User: The target is a GNAT family N-acetyltransferase from Micrococcales. Its site combines a strand, whose backbone offers hydrogen bonds, with nonpolar side chains set among histidines and charged residues. How can a 90-residue minibinder suit both kinds of chemistry?

Target: MTMELVQLHSFYAAPGFLLLAHEDGEAVGCVGLRALDAARGEVRHLFVRPEHRGGGLGRRLLDRTSELARAHGLRQLVLNTLATMTAARALYDAEGFEPIEPYVATPVEGVLFLGRDLDVRHHGTDAAGQ

Starting binder: SIKYLNSQDIKELFKILINYLVVKKKIKKAKGSGDKKKLKKAKKKLKKVRKAFRKFLRENREDEDEEEMDDEEIDKFLDSILEILKAMRQ

The predicted pose of the binder on its target:
């Protein structure tokens, strides 16, 4: 555990950050952002405790990440996920993430690469008021 | 509520979490052996960890509504953060 904590700190070196969601004095979810370069941030470690899922917390964490990434001058968010992660994929689609070319090499099969342009309205948004 | 932690905040939080894990192990060992002196010493260290976490929370308060936590609430929050960090390892 302790070595993993040290490694996580350096993984999120500036301008990276971590968002920690909490309710009633307890941590209930998180998401991290690390810079890949001057224009792109990689979303990592999106997690919501099972008993807190279904209330929109994952969406709020991603929305806040996008706002902060934009404020830090990033133009794109990228991530990768397993094709079998059905709930996560639905969330990313609703948040305007679309398929992109791989940004790292991976020997793992079934990995999808997704990206969202921070200067453009996210994909699938309904008309205002909906 | 959602707390924003920059790189320095992450470093400080993880230092507190490491100290918390160490002191919890010391308390468990001291209780198992019945060594009252070691237990008292470990509980003093736990009070220092809690004080550091309270300071961390004050410095990272998102709004003025956040009230100071008592010792039990502090331990629950620290435990819940550790659970989240374990789960996010994949």
């Amino acid at each position: 555990m302790t070595m993993e904590l040290v490694q996580l700190h350096s993984f999120y070196a500036a301008p990276g950050f971590l968002l920690l969601a909490h309710e009633d004095g307890e941590a209930v979810g998180c998401v991290g952002l690390r810079a890949l370069d001057a224009a792109r941030g990689e979303v990592r470690h999106l997690f919501v405790r099972p008993e807190h899922r279904g209330g929109g917390l994952g969406r709020r964490l991603l929305d806040r990440t996008s706002e902060l990434a934009r404020a830090h001058g990033l133009r794109q968010l990228v991530l990768n996920t397993l094709a079998t992660m059905t709930a996560a994929r639905a969330l990313y689609d609703a948040e305007g993430f679309e398929p992109i070319e791989p940004y790292v090499a991976t020997p793992v099969e079934g990995v999808l690469f997704l990206g969202r342009d921070l200067d453009v309205r996210h994909h699938g948004t309904d008309a205002a008021g909906q | 509520s959602i707390k924003y932690l920059n790189s320095q905040d992450i470093k400080e939080l993880f230092k507190i979490l490491i100290n918390y894990l160490v002191v919890k192990k010391k308390i468990k060992k001291a209780k198992g052996s019945g060594d009252k002196k070691k237990l008292k010493k470990a509980k003093k260290k736990l009070k220092k960890v809690r004080k550091a976490f309270r300071k961390f929370l004050r410095e990272n308060r998102e709004d003025e509504d956040e009230e100071e936590m008592d010792d039990e609430e502090i331990d629950k929050f620290l435990d819940s953060i550790l659970e989240i960090l374990k789960a996010m390892r994949q």

Reply: The structures and binding effects here are all computed, not measured. The binder's first strand pairs with target Leu18, Leu20 and His22. Its first helix lies against the target's N-terminal helix, and its third covers the region around target Ala27 and Phe47. Each design is compared with its parent, the best binder so far.

User: Is binding preserved in the K11Q design?

Reply: Yes, it is predicted to be essentially preserved. In the first helix, lysine and glutamine both rest against target His9, suggesting the charge matters little. The parent stays.

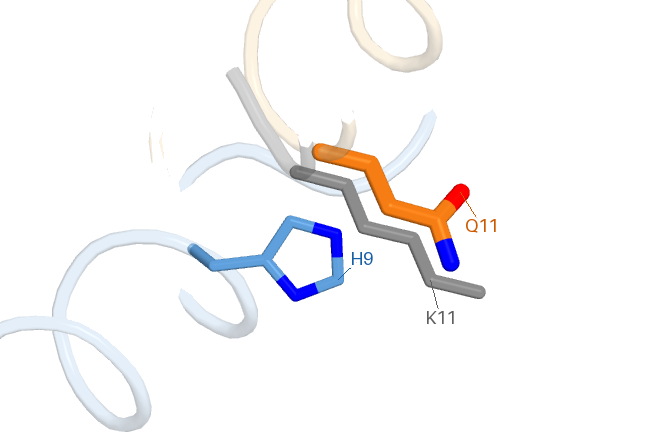
K11Q beside target His9, with the old side chain gray, the new one orange and target residues blue. Each close-up shows one of several predicted models, with close polar atoms joined by dashes; the discussion ignores those that don't recur across predictions.

User: What's L21V likely to do to binding?

Reply: Likely nothing. Further along that helix, the shorter valine still reaches target Met1, as leucine does. The edit is not kept.

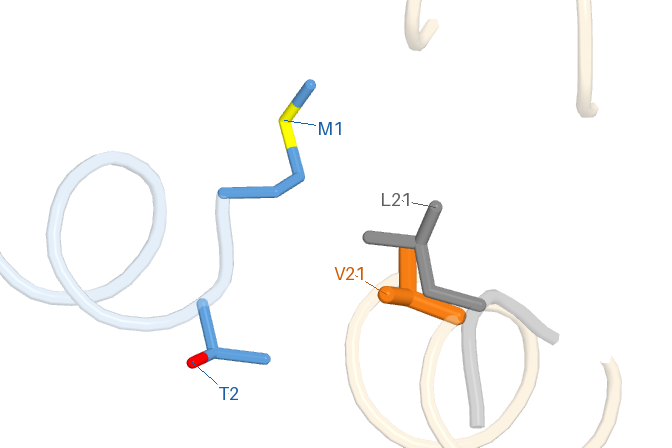
L21V with target Met1 and Thr2.

User: Tighter or looser binding after L5Q?

Reply: Far looser, by prediction. Binder Leu5 lies against target Leu18 and shares a backbone hydrogen bond with it. Glutamine pairs with target Leu20 instead, while binder Lys3 replaces Ser1 opposite target His22. The strand slips out of register, plausibly because it loses a nonpolar anchor. Leucine stays.

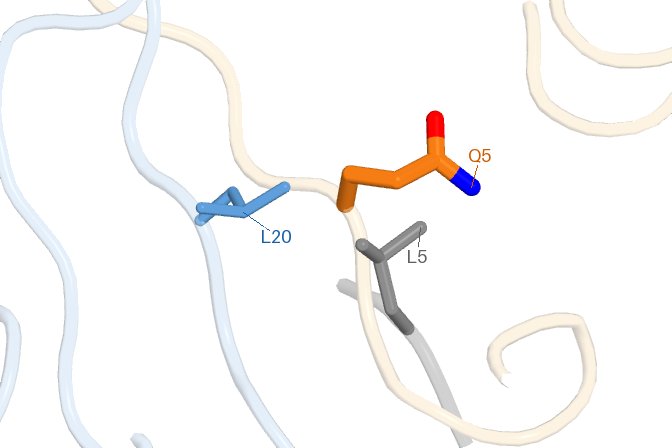
L5Q with target Leu20, the old binder laid onto the new pose.

User: Characterise the binding outcome of S1Q, L5S and E66F together.

Reply: Severely impaired binding is predicted. Binder Ser5 hydrogen-bonds to target Leu20 and His22 instead of Leu18. Binder Gln1 loses serine's bonds to His22, and loop residue Phe66 loses glutamate's faint contact there. The strand slips much as with L5Q, which points to position 5 without isolating it. None is kept.

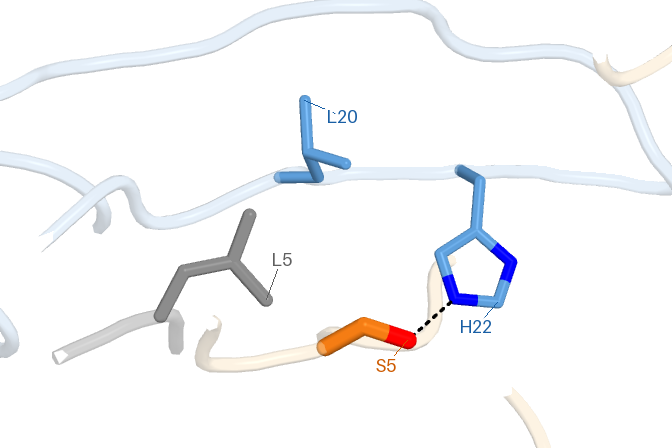
L5S with target Leu20 and His22, the old binder laid onto the new pose.

User: Is binding preserved with M88A?

Reply: Preserved and improved, in the model. In the third helix, methionine touches target Cys30 and His45, whereas alanine keeps only His45. Binder Met69 also gains contact with target Gly25. The helix may settle more easily without the long side chain, though the contacts don't clearly explain the gain. This becomes the parent.

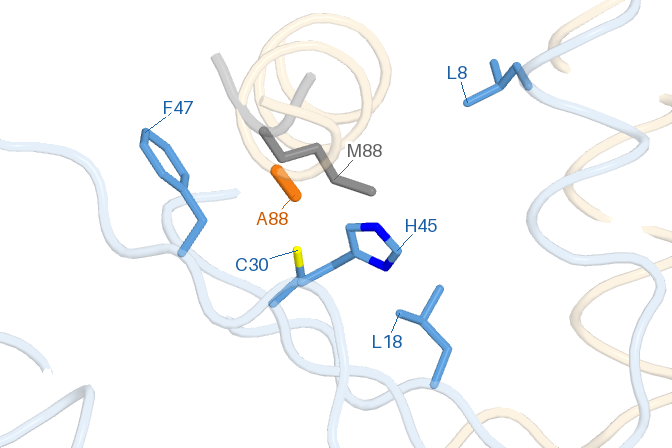
M88A with target Leu8, Leu18, Cys30, His45 and Phe47.

User: What's K11Q likely to do on this parent?

Reply: Likely nothing. Here lysine has no steady partner, while glutamine meets target His9 and binder Ser7 bonds to the backbone of target Ala14. These additions apparently count for little, and the parent stays.

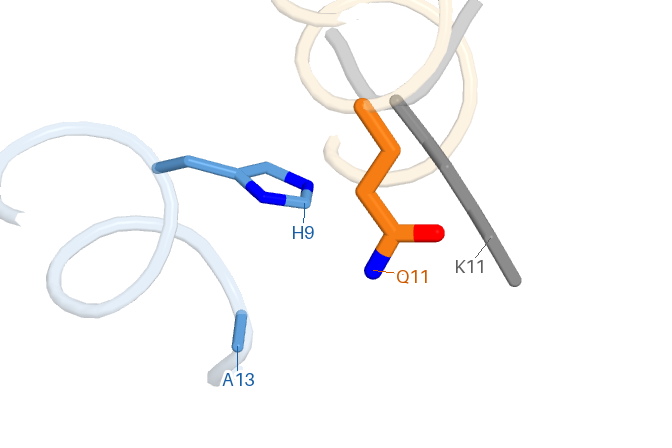
K11Q with target His9 and Ala13.

User: Tighter or looser after F14W, L85A and A88N?

Reply: Looser, as modelled. Binder Phe14 sits against target Leu8, His9 and Tyr12, and tryptophan trades these for target Leu5. Binder Ala85 loses leucine's slight contacts with target Leu8 and Leu18, while Asn88 adds target Phe47 to His45. The larger ring may fit poorly, but any of the edits could contribute. All are dropped.

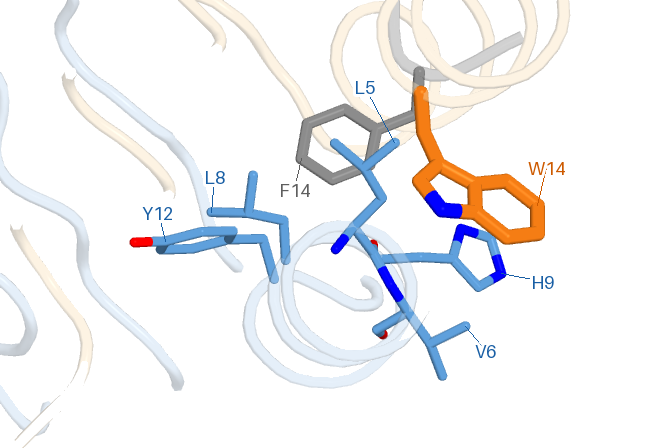
F14W with target Leu5, Val6, Leu8, His9 and Tyr12.

User: Characterise the outcome of K3E, M69L and A87V.

Reply: Impaired binding is expected. Binder Glu3 keeps the backbone pairing with target Leu20 and adds a hydrogen bond to His22. Binder Leu69 loses methionine's contact with target Gly25, and Val87 meets target Phe47 as alanine does. The cause is unclear, but an extra hydrogen bond evidently guarantees nothing. The parent stands.

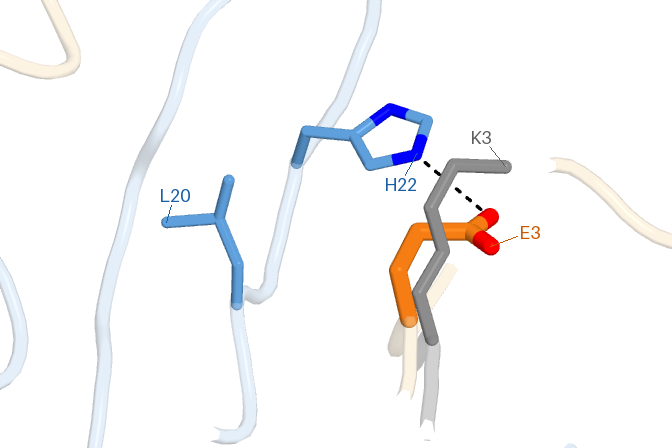
K3E with target Leu20 and His22.

User: Is binding preserved with K76R, L82I and A88I?

Reply: Yes, essentially, by prediction. Binder Arg76 leans more firmly on target Glu26, Ile82 newly grazes target Met1, and Ile88 reaches target Cys30 and Phe47 as well as His45. The salt bridge from binder Glu83 to target Arg49 disappears, perhaps offsetting that packing. Nothing carries forward.

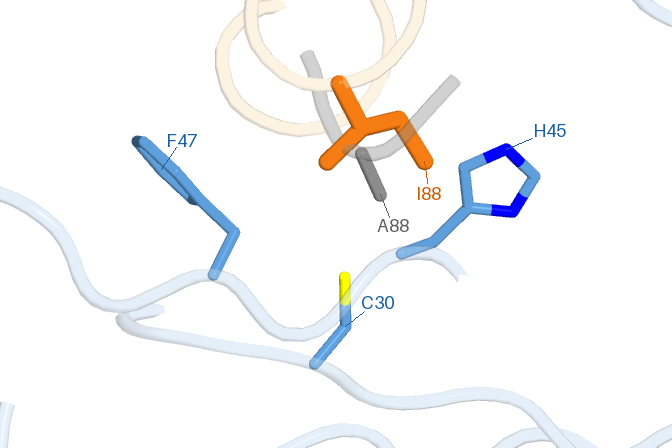
A88I with target Cys30, His45 and Phe47.

User: What are Y4F, V22N and A88I likely to do to binding?

Reply: Likely diminish it. Binder Tyr4 lies on target Phe17, Leu19 and Leu68. Phenylalanine, lacking the hydroxyl, keeps Leu19 but shifts toward target Ala21, Leu57, Arg60 and Leu61. Binder Asn22 newly brushes target Thr2, Ile88 again broadens its contacts, and the Glu83 salt bridge again goes. Since the previous design tolerates A88I, the displaced ring is a reasonable suspect. The parent stays.

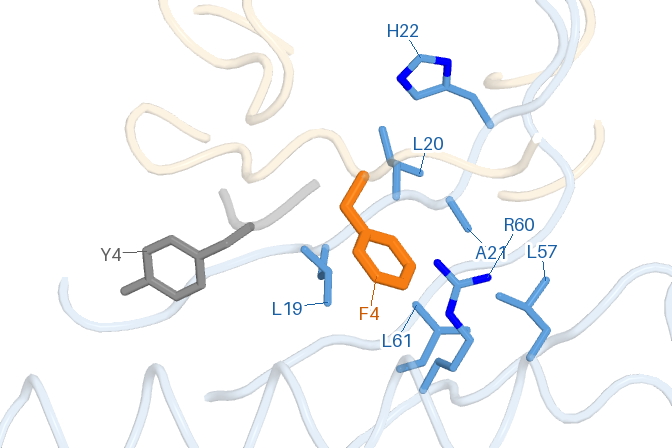
Y4F with target Leu19, Ala21, Leu57, Arg60 and Leu61, the old binder laid onto the new pose.

User: Tighter or looser after I84V?

Reply: Neither, really, in the prediction. Both branched side chains cover target Ala27 through Cys30, Phe47 and Arg49 from the third helix, so isoleucine's extra carbon seems dispensable. The parent is unchanged.

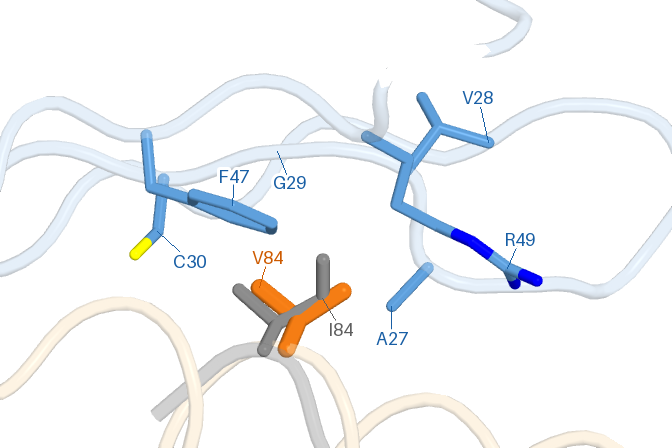
I84V with target Ala27 through Cys30, Phe47 and Arg49.

User: Characterise the outcome of L21I.

Reply: Unchanged binding is predicted. Leucine only grazes target Leu5 in this parent, and isoleucine settles against target Met1. The position seems indifferent to branching, and leucine remains.

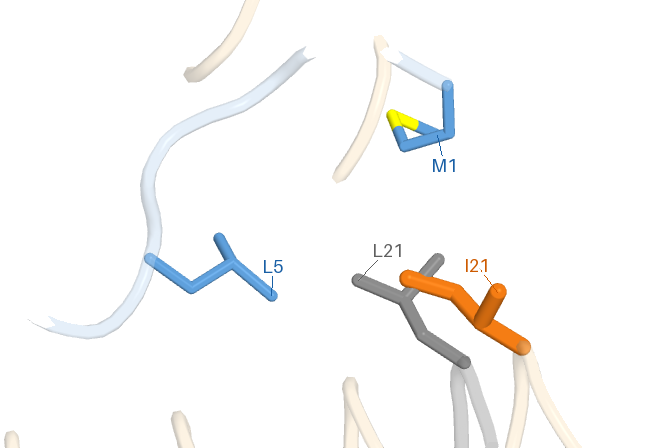
L21I with target Met1 and Leu5.

User: Is binding preserved with K3L, I84V and R89I?

Reply: Preserved and improved, as computed. Binder Leu3 keeps lysine's backbone bond to target Leu20 and adds packing against it. Binder Arg89 only skims target Glu4, Leu8 and His45, whereas isoleucine sits against Leu8. Binder Val84 keeps the same partners, and Phe14 gains target Leu18. Because I84V alone is neutral, the gain plausibly comes from placing nonpolar side chains beside target leucines, though neither other edit is isolated. This becomes the parent.

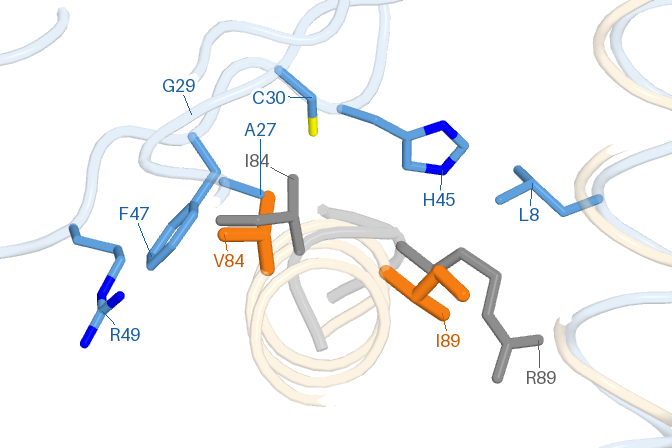
I84V and R89I with target Leu8, Ala27, Cys30, His45, Phe47 and Arg49.

User: What's K11Q likely to do now?

Reply: Likely nothing again. Either side chain rests on target His9, so charge still seems unimportant here. Lysine stays.

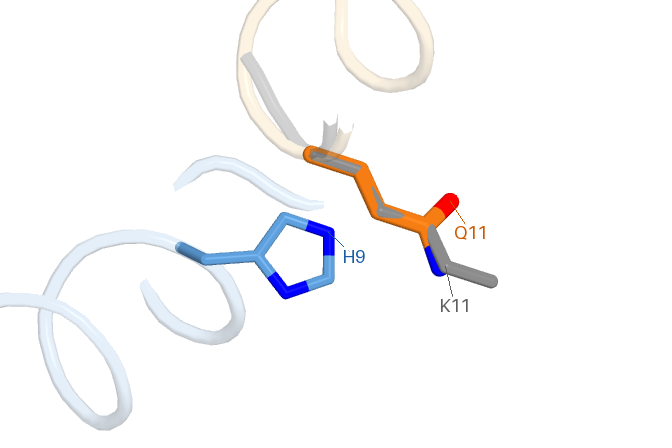
K11Q with target His9.

User: Tighter or looser after F14Y, K25L and A88E?

Reply: Looser, by prediction. Binder Phe14 touches target Leu5, Leu8, His9 and Leu18, but tyrosine retains only Leu8, and nearby first-helix contacts fall away. Binder Glu88 keeps target His45 but loses Phe47, while position 25 stays off the interface. A hydroxyl or carboxylate may be costly to bury against these largely nonpolar patches, though their effects can't be separated. None is kept.

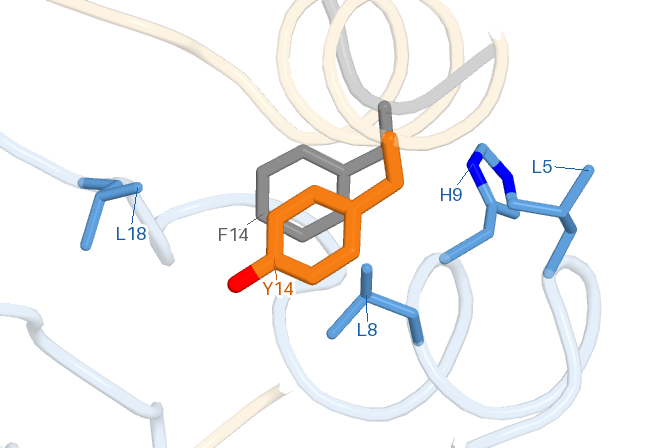
F14Y with target Leu5, Leu8, His9 and Leu18.

User: Characterise the outcome of L5F, K11Q and L21V.

Reply: Unchanged binding is expected. Binder Phe5 holds leucine's pairing with target Leu18 and also touches Leu20, consistent with a nonpolar side chain preserving the register. Binder Gln11 eases off target His9, and Val21 moves from target Met1 to Leu5. The parent stands.

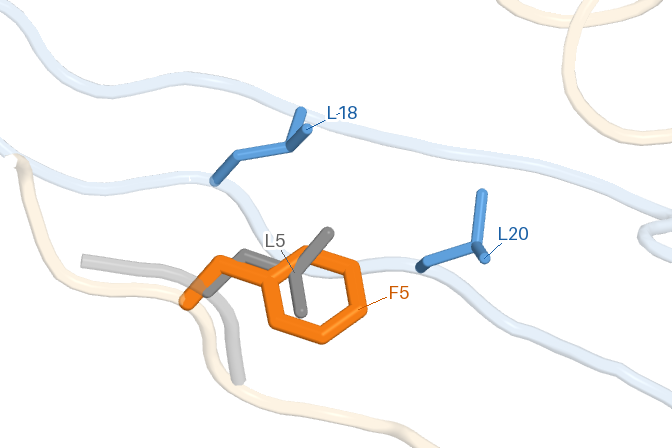
L5F with target Leu18 and Leu20.

User: Is binding preserved with I2V, L5M and L17I?

Reply: Yes, essentially, in the model. Binder Val2 keeps target Leu19 but loses Ala21 and Leu61. Binder Met5, also nonpolar, retains the backbone bond and packing with target Leu18. Binder Ile17 leaves target Leu5 and just brushes Met1. These losses seem tolerable, and the parent stays.

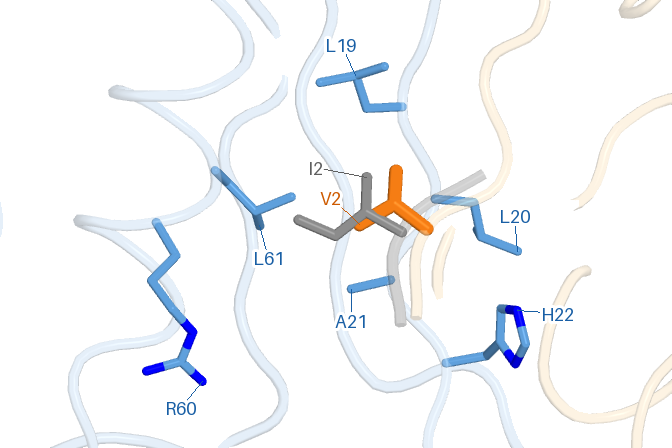
I2V with target Leu19 through His22, Arg60 and Leu61.

User: Which design is best overall?

Reply: The one carrying K3L, I84V, M88A and R89I. It is predicted to bind better than the start, with a confidently modelled interface.

Final binder: SILYLNSQDIKELFKILINYLVVKKKIKKAKGSGDKKKLKKAKKKLKKVRKAFRKFLRENREDEDEEEMDDEEIDKFLDSILEVLKAAIQ

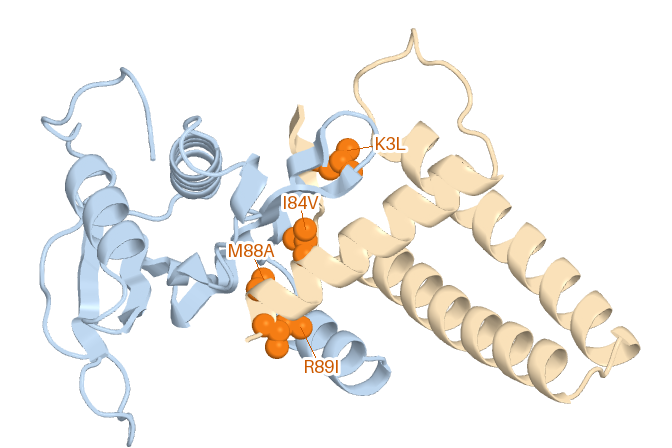
The final complex, with the target pale blue, the binder pale orange and side chains that differ from the start as orange spheres.

User: What does this target want from a binder?

Reply: The predictions favor a strand paired in register with target Leu18, Leu20 and His22. Binder position 5 wants a nonpolar side chain: leucine serves, and designs with phenylalanine or methionine hold up. They also favor keeping binder Tyr4 against target Phe17, Leu19 and Leu68, Phe14 against the target's N-terminal helix, and valine or isoleucine at 84 over target Ala27 through Cys30. Binder Ile10 and Phe77 make broad contacts too, but are untested.

Alanine is preferred to methionine at binder position 88, and Leu3 and Ile89 are favored in combination, while positions 11 and 21 accept the modest changes tried. The clearest thing to avoid is a polar side chain at binder position 5. With less certainty, since they come alongside other edits, the predictions also disfavor tryptophan or tyrosine at 14, phenylalanine at 4, glutamate at 3, and asparagine or glutamate at 88.